# Computed Effects of Antibody Mutations on Binding to an Enterovibrio HPr Domain-Containing Protein

Target, HPr domain-containing protein from Enterovibrio: MEEHVKAKVWLTGGFDLHVRPAARLARLMQGYDARVELAETVDGPWVCATRQAALVRLKLRSDYPVYIRASGQDKIAAMSVIVDCLEGVDCQQRENR

Starting antibody Fv (HC, heavy chain; LC, light chain; each numbered sequentially from its first residue): VH: EVQLVQSGPELKKPGASVKVSCKASGYGATGHVLNWVRQAPGQGLEWMGWINKDTGEPTYADDFKGRFVFSLDTSVSTAYLQISSLKAEDTAVYYCERPTQRGNWGQGTLVTVSS VL: DIQVTQSPSSLSASVGDRVTITCITSTDVSGFINWYQQKPGKVPKLLISGSSYLHPGVPSRFSGSGSGTDFTLTISSLQPEDVATYYCLQDYGPPLTFGQGTKVEIK

This is the structural model for those sequences.
């Protein structure tokens, strides 16, 4: 059985996961030996964080949290990175490269 | 990092009203909901509800529907908890909290209701 | 509403002991259980979210596990600084529900 770690993240105001941020997030997640998935509800549907087009189509809203699950050898490290990105802390630092 | 700074302790008589403030400051200070949590002296934590910081819409736990009102003043990044018709059993520390994965709690506001 | 029952209400253990605290929910919460530590006179501190996701900076002697309705916080080797009251919270959805707390003391 796959063991998931899970998180529930409230997005910062003004968050916008359009083409460029979605591409950066997808590329960042490809660096981990982990399957990271996002959903708008606790029951899914789940979108793989390495799929840029799917991330763009996600209807992320300020009124509702984003649900995240991660599995695989790097699941803890991958979870920490995506949580920091979505909560607005780390994504700006990585953009400066 | 965001800091939540609450207003100072309050001493009130039964029947009065109180307004507790929770000011958010720092980079990335916005969030989509703000929780309010009560802790009576020597007791456990109790979720009172939350307010949506984008819409201003409150959600209350059943025990807090009525005399408890959540509100926002976005011009000063401040949320408020107002309690009307205070009772002795309202004596508690009141916390505001941002539901982040690192946890983000205000320092708490002691409200004491005494004859 | 989802009921949350936490046990034990208090415990006393020696430094180095393994400590286990249990949280049982009335319905499946999909693993959305948070664990908080509150030291005397302090604000609560988030230790674990999503049942098992250890917050960075929390000592590795803390761990969380469980699924369905049964969840556990474990301190593998109790330290003097772990004297606190511990709370679980179901974060599946509103209304959110805290357990009643577990007071941990050193013998």
């Amino acid at each position: 059985m796959e063991e998931h770690v899970k998180a529930k993240v409230w997005l910062t105001g003004g968050f916008d996961l359009h083409v460029r941020p979605a591409a950066r997030l997808a590329r960042l997640m490809q660096g981990y030996d982990a399957r990271v998935e996002l959903a708008e509800t606790v029951d899914g549907p789940w979108v793989c964080a390495t799929r840029q087009a799917a991330l763009v189509r996600l209807k992320l809203r300020s009124d509702y949290p984003v649900y995240i699950r991660a599995s695989g050898q790097d699941k803890i490290a991958a979870m920490s990175v995506i949580v920091d990105c979505l909560e607005g802390v780390d994504c700006q630092q990585r953009e400066n490269r | 990092e965001v800091q939540l700074v609450q207003s100072g302790p309050e001493l009130k008589k039964p029947g009065a009203s109180v307004k507790v403030s929770c000011k958010a400051s720092g980079y990335g200070a916005t969030g989509h909901v703000l929780n309010w949590v009560r802790q009576a002296p020597g007791q456990g934590l109790e979720w009172m509800g939350w307010i949506n910081k984008d819409t201003g819409e409150p959600t209350y736990a059943d025990d807090f529907k009525g005399r408890f009102v959540f509100s926002l003043d976005t011009s000063v990044s401040t949320a408020y908890l107002q309690i009307s018709s205070l009772k002795a059993e309202d004596t508690a520390v009141y916390y505001c909290e941002r539901p982040t994965q690192r946890g983000n709690w205000g320092q708490g506001t002691l409200v004491t209701v005494s004859s | 509403d989802i009921q949350v029952t936490q046990s034990p209400s208090s415990l006393s253990a020696s430094v180095g002991d393994r400590v286990t605290i249990t949280c049982i929910t009335s319905t499946d919460v999909s693993g959305f259980i948070n664990w908080y530590q509150q030291k005397p006179g302090k604000v609560p501190k988030l230790l674990i979210s999503g049942s098992s996701y250890l917050h960075p900076g929390v000592p590795s002697r803390f761990s969380g596990s469980g699924s369905g309705t049964d969840f556990t916080l474990t301190i593998s080797s109790l330290q003097p600084e772990d004297v606190a009251t511990y709370y679980c919270l179901q974060d599946y959805g509103p209304p959110l529900t805290f357990g009643q707390g577990t007071k941990v003391e050193i013998k």

The structures and binding effects reported here were computed, not measured.

1. HC D54N + LC F32V + LC G50E + LC Y53L was predicted to weaken binding to the target greatly, so the template (the best design so far, here the starting antibody) was kept. In the template, LC Phe32 (CDR-L1) covered target Lys6, Ala7, Lys8, Val42 and Tyr67, and LC Tyr53 (CDR-L2) lay on Ile76 and Met79. LC Gly50 only grazed Lys6, while HC Asp54 (CDR-H2) sat near like-charged Asp63. The variant's placement was too uncertain to read new contacts. Val32 may have been too short for the surface Phe32 covered, but the mutations were not separated.

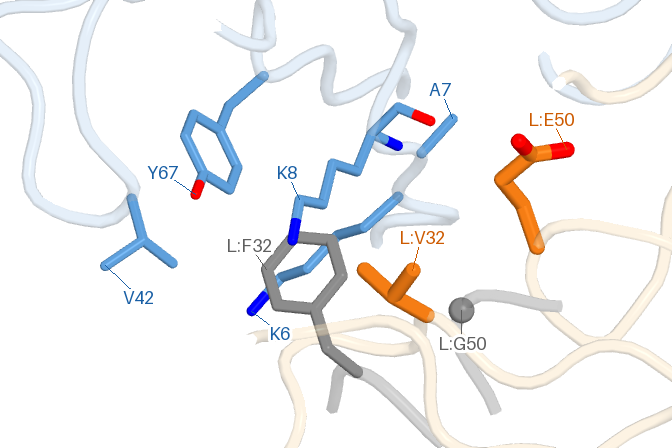
LC F32V and LC G50E beside target Lys6, Ala7, Lys8, Val42 and Tyr67, with old side chains gray, new ones orange and target residues blue. In every panel, a dashed line is a polar contact in that particular model; some don't hold up in repeat predictions, and the text doesn't count them.

2. HC G31F + LC F32Y + LC Y53E, when compared with the template, was predicted to produce much looser binding, and none was carried forward. HC Gly31 (CDR-H1) had only brushed target Leu11; the two light-chain residues held the contacts described in round 1. No dependable pose emerged for the variant. One plausible contributor was Glu53, which would set a charge against the nonpolar side chains of Ile76 and Met79.

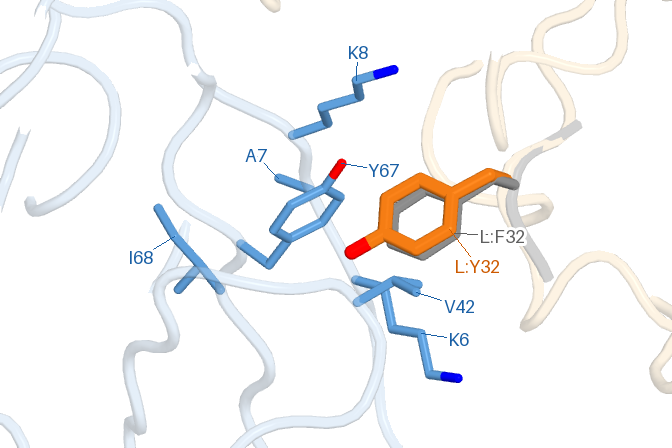
LC F32Y, laid onto the earlier design's pose, near target Lys6, Ala7, Lys8, Val42, Tyr67 and Ile68.

3. Variant HC T100S + LC F32T + LC S52R behaved in the predictions as a severely compromised binder, and the template stayed in place. HC Thr100 (CDR-H3) had packed against target Glu87, and LC Ser52 (CDR-L2) had lightly touched His4 and Val5. The new contacts could not be assigned with confidence. Thr32, small and polar, was probably a poor substitute for Phe32 on its broad patch, though the other two mutations may have contributed.

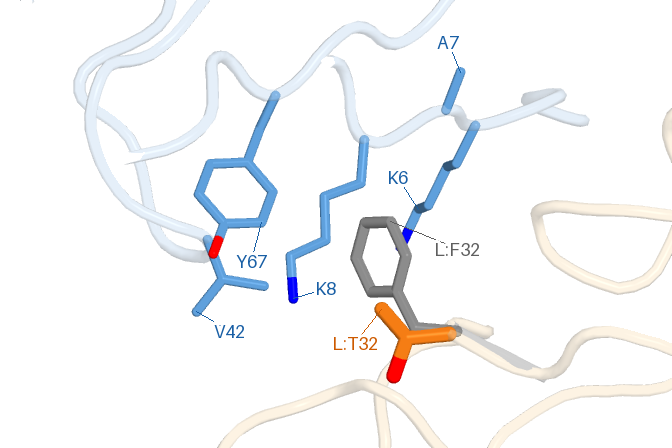
LC F32T, laid onto the earlier design's pose, near target Lys6, Ala7, Lys8, Val42 and Tyr67.

4. For HC D54Q + HC R102K + LC G50Q, the model expected binding to fall sharply, and the template was retained. HC Arg102 (CDR-H3) had formed a salt bridge with target Asp84. HC Asp54 had faced the like charge of Asp63, and LC Gly50 had grazed Lys6. With no trustworthy pose, the cause stayed open: Lys102 kept the positive charge, and Gln54 removed the like-charge pairing, yet the combination was still predicted to do badly.

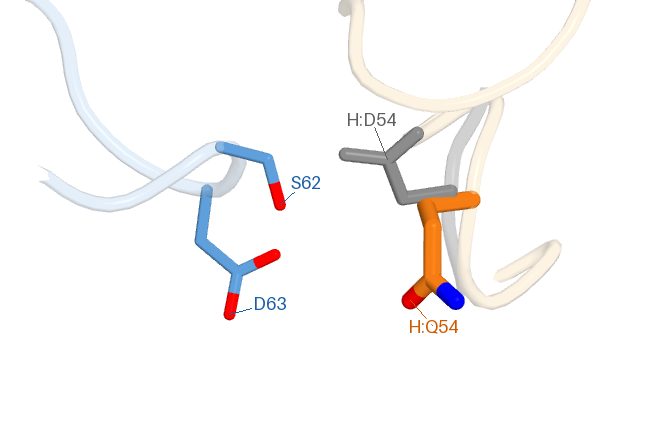
HC D54Q, laid onto the earlier design's pose, near target Ser62 and Asp63.

5. Following HC P99D, a single mutation in CDR-H3, the target was predicted to be bound worse than by the template, which was kept. Pro99 had packed on target Trp10; Asp99 kept that packing and added a hydrogen bond to the same residue. Elsewhere, HC His32 lost its packing on Trp10 and its side-chain hydrogen bonds to the backbone of Leu11 and Ser62. Those losses may have outweighed the local gain.

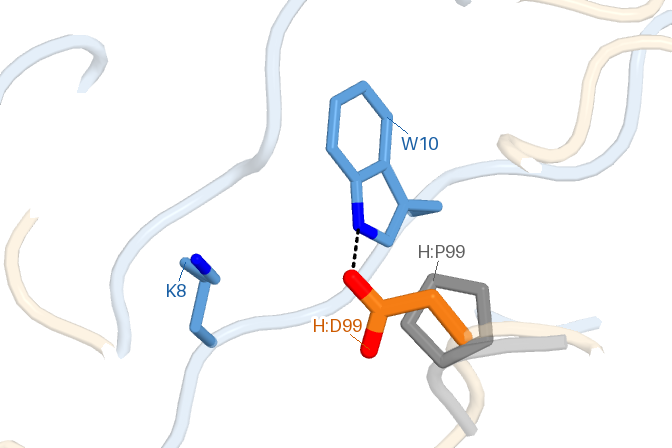
HC P99D beside target Lys8 and Trp10.

6. HC Y27I + HC T100F + LC S30T was predicted to weaken binding to the target greatly, and the template did not change. HC Tyr27 (CDR-H1) had made no steady target contact, HC Thr100 had packed on Glu87, and the backbone of LC Ser30 (CDR-L1) had hydrogen-bonded to Lys6. The variant's contacts were unresolved. Bulky, nonpolar Phe100 may have suited charged Glu87 poorly, but its share of the effect was not isolated.

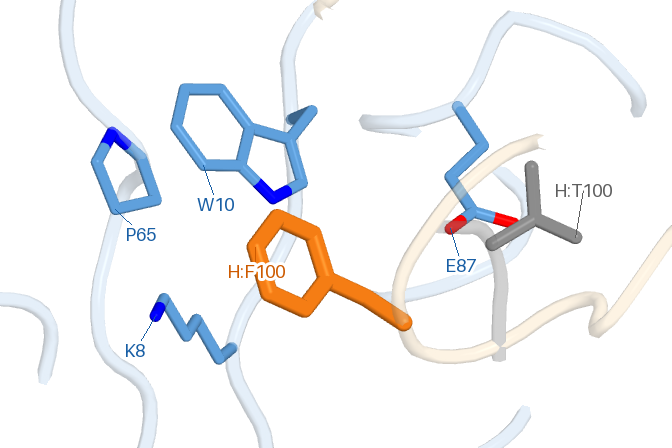
HC T100F, laid onto the earlier design's pose, near target Lys8, Trp10, Pro65 and Glu87.

7. HC T30F + HC R102F + LC S30N + LC Y53F, when compared with the template, was predicted to produce far looser binding, and all four were dropped. HC Thr30 (CDR-H1) had used its side chain to hydrogen-bond to the backbone of target Gly13. HC Arg102 had paired with Asp84, the LC Ser30 backbone had bonded to Lys6, and LC Tyr53 had covered Ile76 and Met79. The new pose was unreliable, but uncharged Phe102 could not have preserved the salt bridge, a likely contributor.

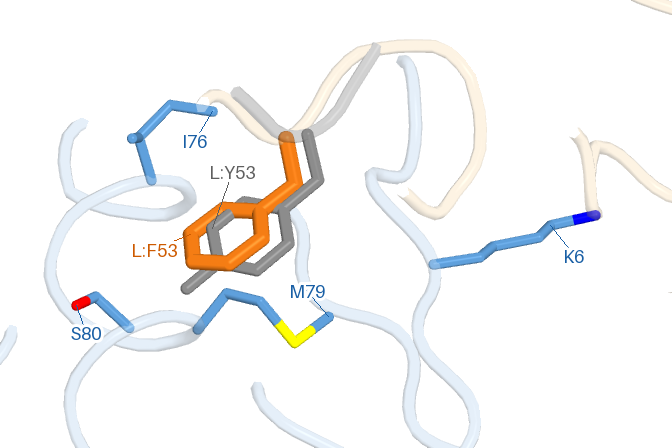
LC Y53F beside target Lys6, Ile76, Met79 and Ser80.

8. Variant HC Q101T + LC Y53F + LC P56R + LC D91S behaved in the predictions as a badly compromised binder, leaving the template as it was. HC Gln101 (CDR-H3) had packed on target Ala7 and Val83, with its side chain bonded to the backbone of Lys8 and its own backbone bonded to Glu87. LC Asp91 (CDR-L3) had formed a salt bridge and a backbone hydrogen bond with Lys8; LC Pro56 had merely skimmed Ser80. No clear pose followed. Ser91 could not supply the lost negative charge, which may explain part of the drop.

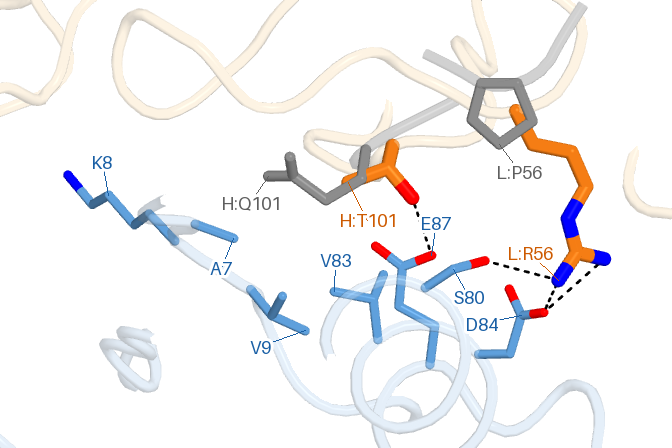
HC Q101T and LC P56R near target Ala7, Lys8, Val9, Ser80, Val83, Asp84 and Glu87.

9. For LC Y92L, a single mutation in CDR-L3, the model expected binding to rise, and Leu92 was carried into the template. Tyr92 had packed on target Val42, whereas Leu92 made only light contact with Val42 and Lys8. The contacts therefore did not explain the predicted gain.

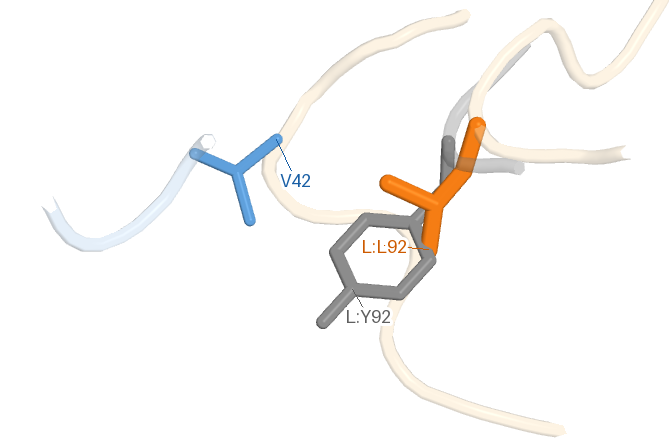
LC Y92L beside target Val42.

10. Following HC Y27H + HC P99W + LC G93F, the target was predicted to be bound far worse than by the template, which was retained. HC Tyr27 had no steady contact to lose, HC Pro99 had packed on target Trp10, and LC Gly93 (CDR-L3) had just touched Lys8. The variant's contacts could not be read reliably. Trp99 and Phe93 were both much larger than the residues they replaced, so crowding was possible.

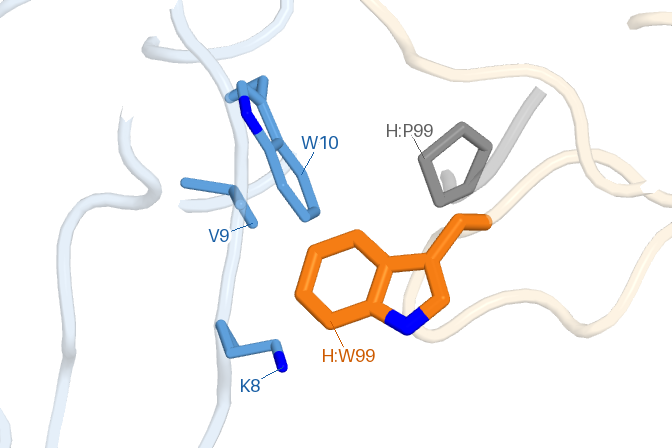
HC P99W beside target Lys8, Val9 and Trp10.

11. HC G31D, tested alone, was predicted to leave binding to the target essentially unchanged, and the template kept Gly31. Gly31 had barely met target Leu11; Asp31 packed on Gly13 and formed a backbone-to-backbone hydrogen bond with it. These additional contacts brought no clear predicted benefit, and the model did not show why.

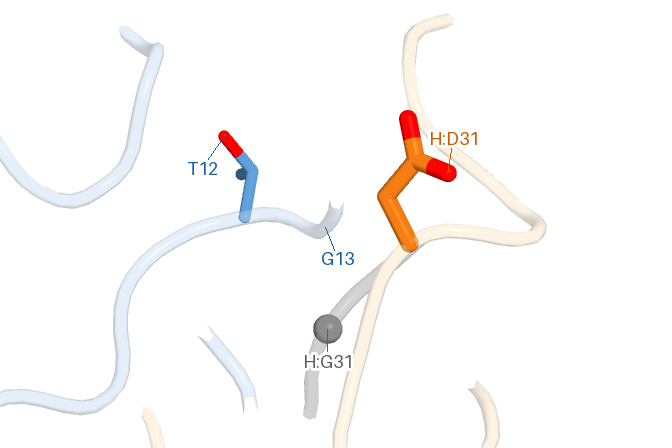
HC G31D beside target Thr12 and Gly13, with the old binder laid onto the new pose.

12. HC L34I + HC P99D + LC S30K, when compared with the template, was predicted to produce tighter binding, and all three were carried forward. Lys30 kept the backbone hydrogen bond to target Lys6, packed on Val42 and formed a salt bridge with Asp43, an opposite-charge pairing that may have helped. Asp99 again packed on and hydrogen-bonded to Trp10, while HC residue 34 (CDR-H1) had no steady target contact before or after. HC His32 exchanged contacts with Leu11 and Ser62 for a side-chain bond to the Glu87 backbone, and HC Gln101 gained packing on Val9 and Glu87. The gain belonged to the set.

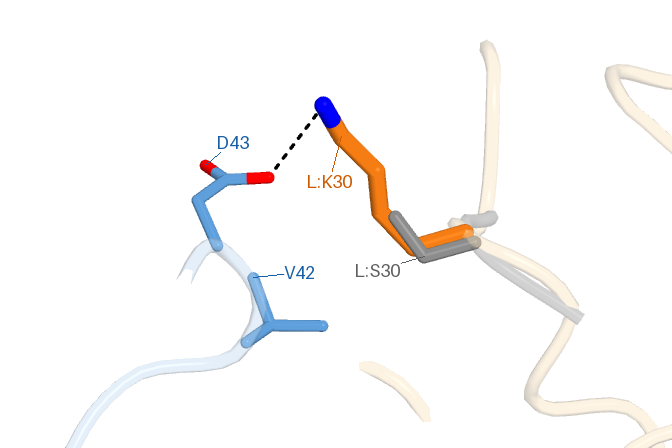
LC S30K beside target Val42 and Asp43.

13. Variant HC E57K + HC G103S + LC F32L + LC Y53L behaved in the predictions as an improved binder, and all four entered the template. Leu32 kept contact with target Lys8 and Tyr67 but gave up Lys6, Ala7 and Val42; Leu53 kept Met79 but gave up Val5 and Ile76. HC residues 57 (CDR-H2) and 103 (CDR-H3) lacked steady target contacts throughout. HC Asn52 gained a side-chain bond to the Ser62 backbone, HC Asp54 packed on Ser62, and HC Thr55 packed on Asp63. HC Gln101 lost Val9, and the LC Lys30 backbone lost its bond to Lys6. The new CDR-H2 contacts may have compensated for the smaller light-chain footprint.

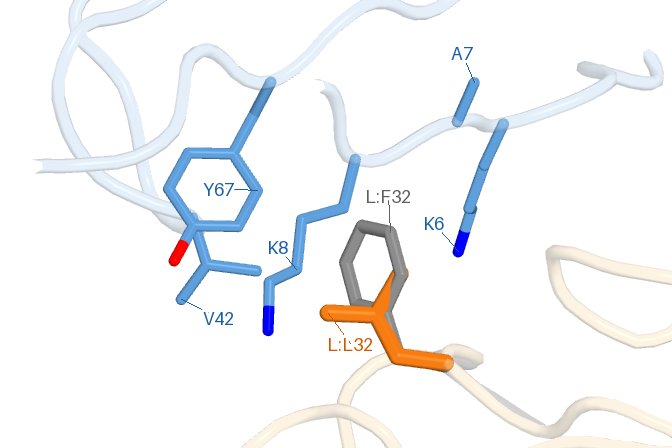
LC F32L beside target Lys6, Ala7, Lys8, Val42 and Tyr67.

14. For HC T30Y + HC H32V + HC W50Y + LC L32I, the model expected binding to hold at about the same level, and the template was not altered. Tyr30, like Thr30, only grazed target Thr12. Val32 kept Trp10 but lost Thr12 and both contacts with Glu87. Tyr50 (CDR-H2) still packed on Trp10, and LC Ile32 kept Lys8 and Tyr67 while adding Val42. HC Tyr27 lost its packing on Val89. Continued coverage of Trp10 may have helped balance the losses.

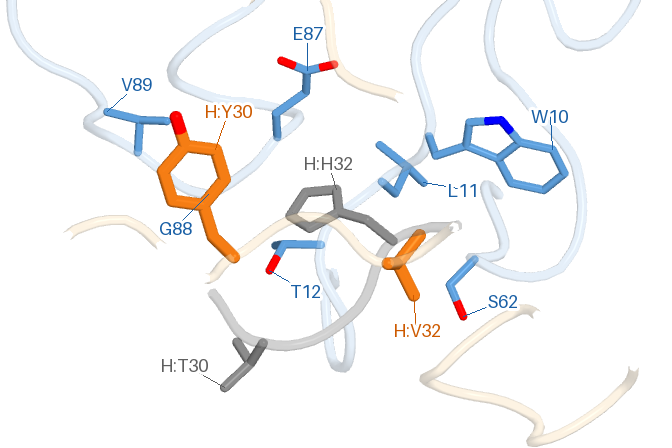
HC H32V and HC T30Y near target Trp10, Leu11, Thr12, Ser62, Glu87, Gly88 and Val89.

15. Following HC Y27F + HC T55R + HC Q101V + LC G31A, the target was predicted to be bound worse than by the template, which was kept. Phe27 lost target Val89, Arg55 still packed on Asp63, and LC Ala31 (CDR-L1) packed on Lys6. Val101 kept Val83 and its backbone bond to Glu87, but lost packing on Glu87 and the side-chain bond to the Lys8 backbone. HC Arg102 gained a bond to Ser80, while HC His32 lost Trp10, HC Asn52 lost its Ser62 bond and LC Asp91 lost packing on Lys8. Nonpolar Val101 could not replace the hydrogen bond from Gln101, a probable part of the decline.

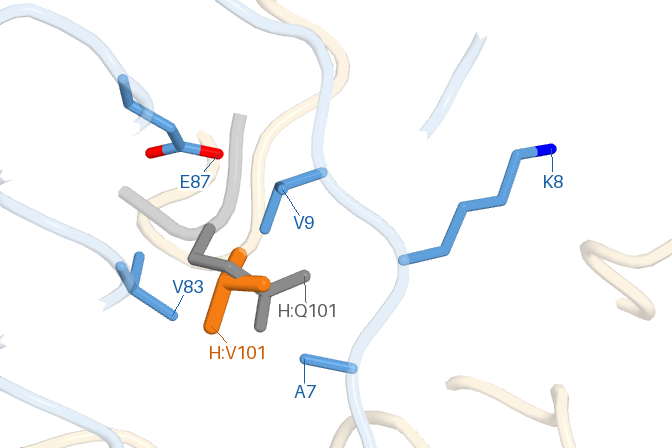
HC Q101V beside target Ala7, Lys8, Val9, Val83 and Glu87.

The best design was the template from round 13, predicted to bind far better than the starting antibody. It carried HC L34I + HC E57K + HC P99D + HC G103S + LC S30K + LC F32L + LC Y53L + LC Y92L.

Final antibody Fv: VH: EVQLVQSGPELKKPGASVKVSCKASGYGATGHVINWVRQAPGQGLEWMGWINKDTGKPTYADDFKGRFVFSLDTSVSTAYLQISSLKAEDTAVYYCERDTQRSNWGQGTLVTVSS VL: DIQVTQSPSSLSASVGDRVTITCITSTDVKGLINWYQQKPGKVPKLLISGSSLLHPGVPSRFSGSGSGTDFTLTISSLQPEDVATYYCLQDLGPPLTFGQGTKVEIK

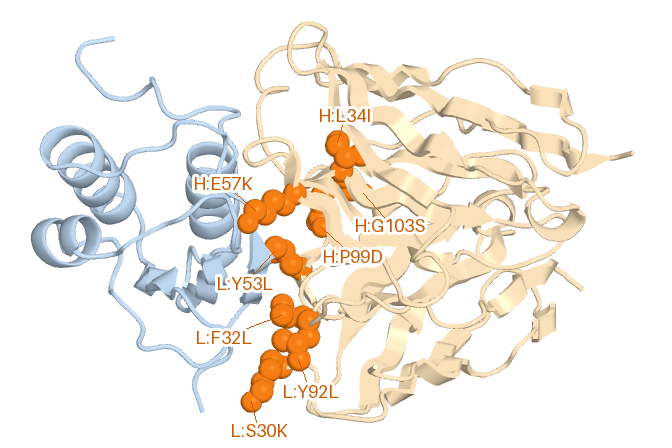
The whole final complex, with the target pale blue, the binder pale orange and the side chains that differ from the start shown as orange spheres.

**What this target wants from a binder**

The predictions favored a heavy chain that covered target Trp10 with His32, Val33 and Trp50, although Val32 and Tyr50 were tolerated together. At HC 101, Gln was favored for its polar side chain and its reach to Lys8 and Glu87. Arg102 matched Asp84, and LC Asp91 matched Lys8; replacements at both appeared only in losing combinations. LC Lys30 offered a similar charge match to Asp43.

At LC 32, Leu or Ile was favored over Val, Thr or Tyr, though never in isolation. LC 53 accepted Leu in the final setting, but Leu also appeared in a losing set, as did Glu and Phe. Leu at LC 92 had the clearest support, having been tested alone. HC Asp99 depended on context: it was unfavorable alone in the starting antibody, yet part of a later improvement. The predictions advised against giving up the charged partners of Asp84 and Lys8, and, more tentatively, against bulk at HC 99 or HC 100 and a negative charge at LC 53.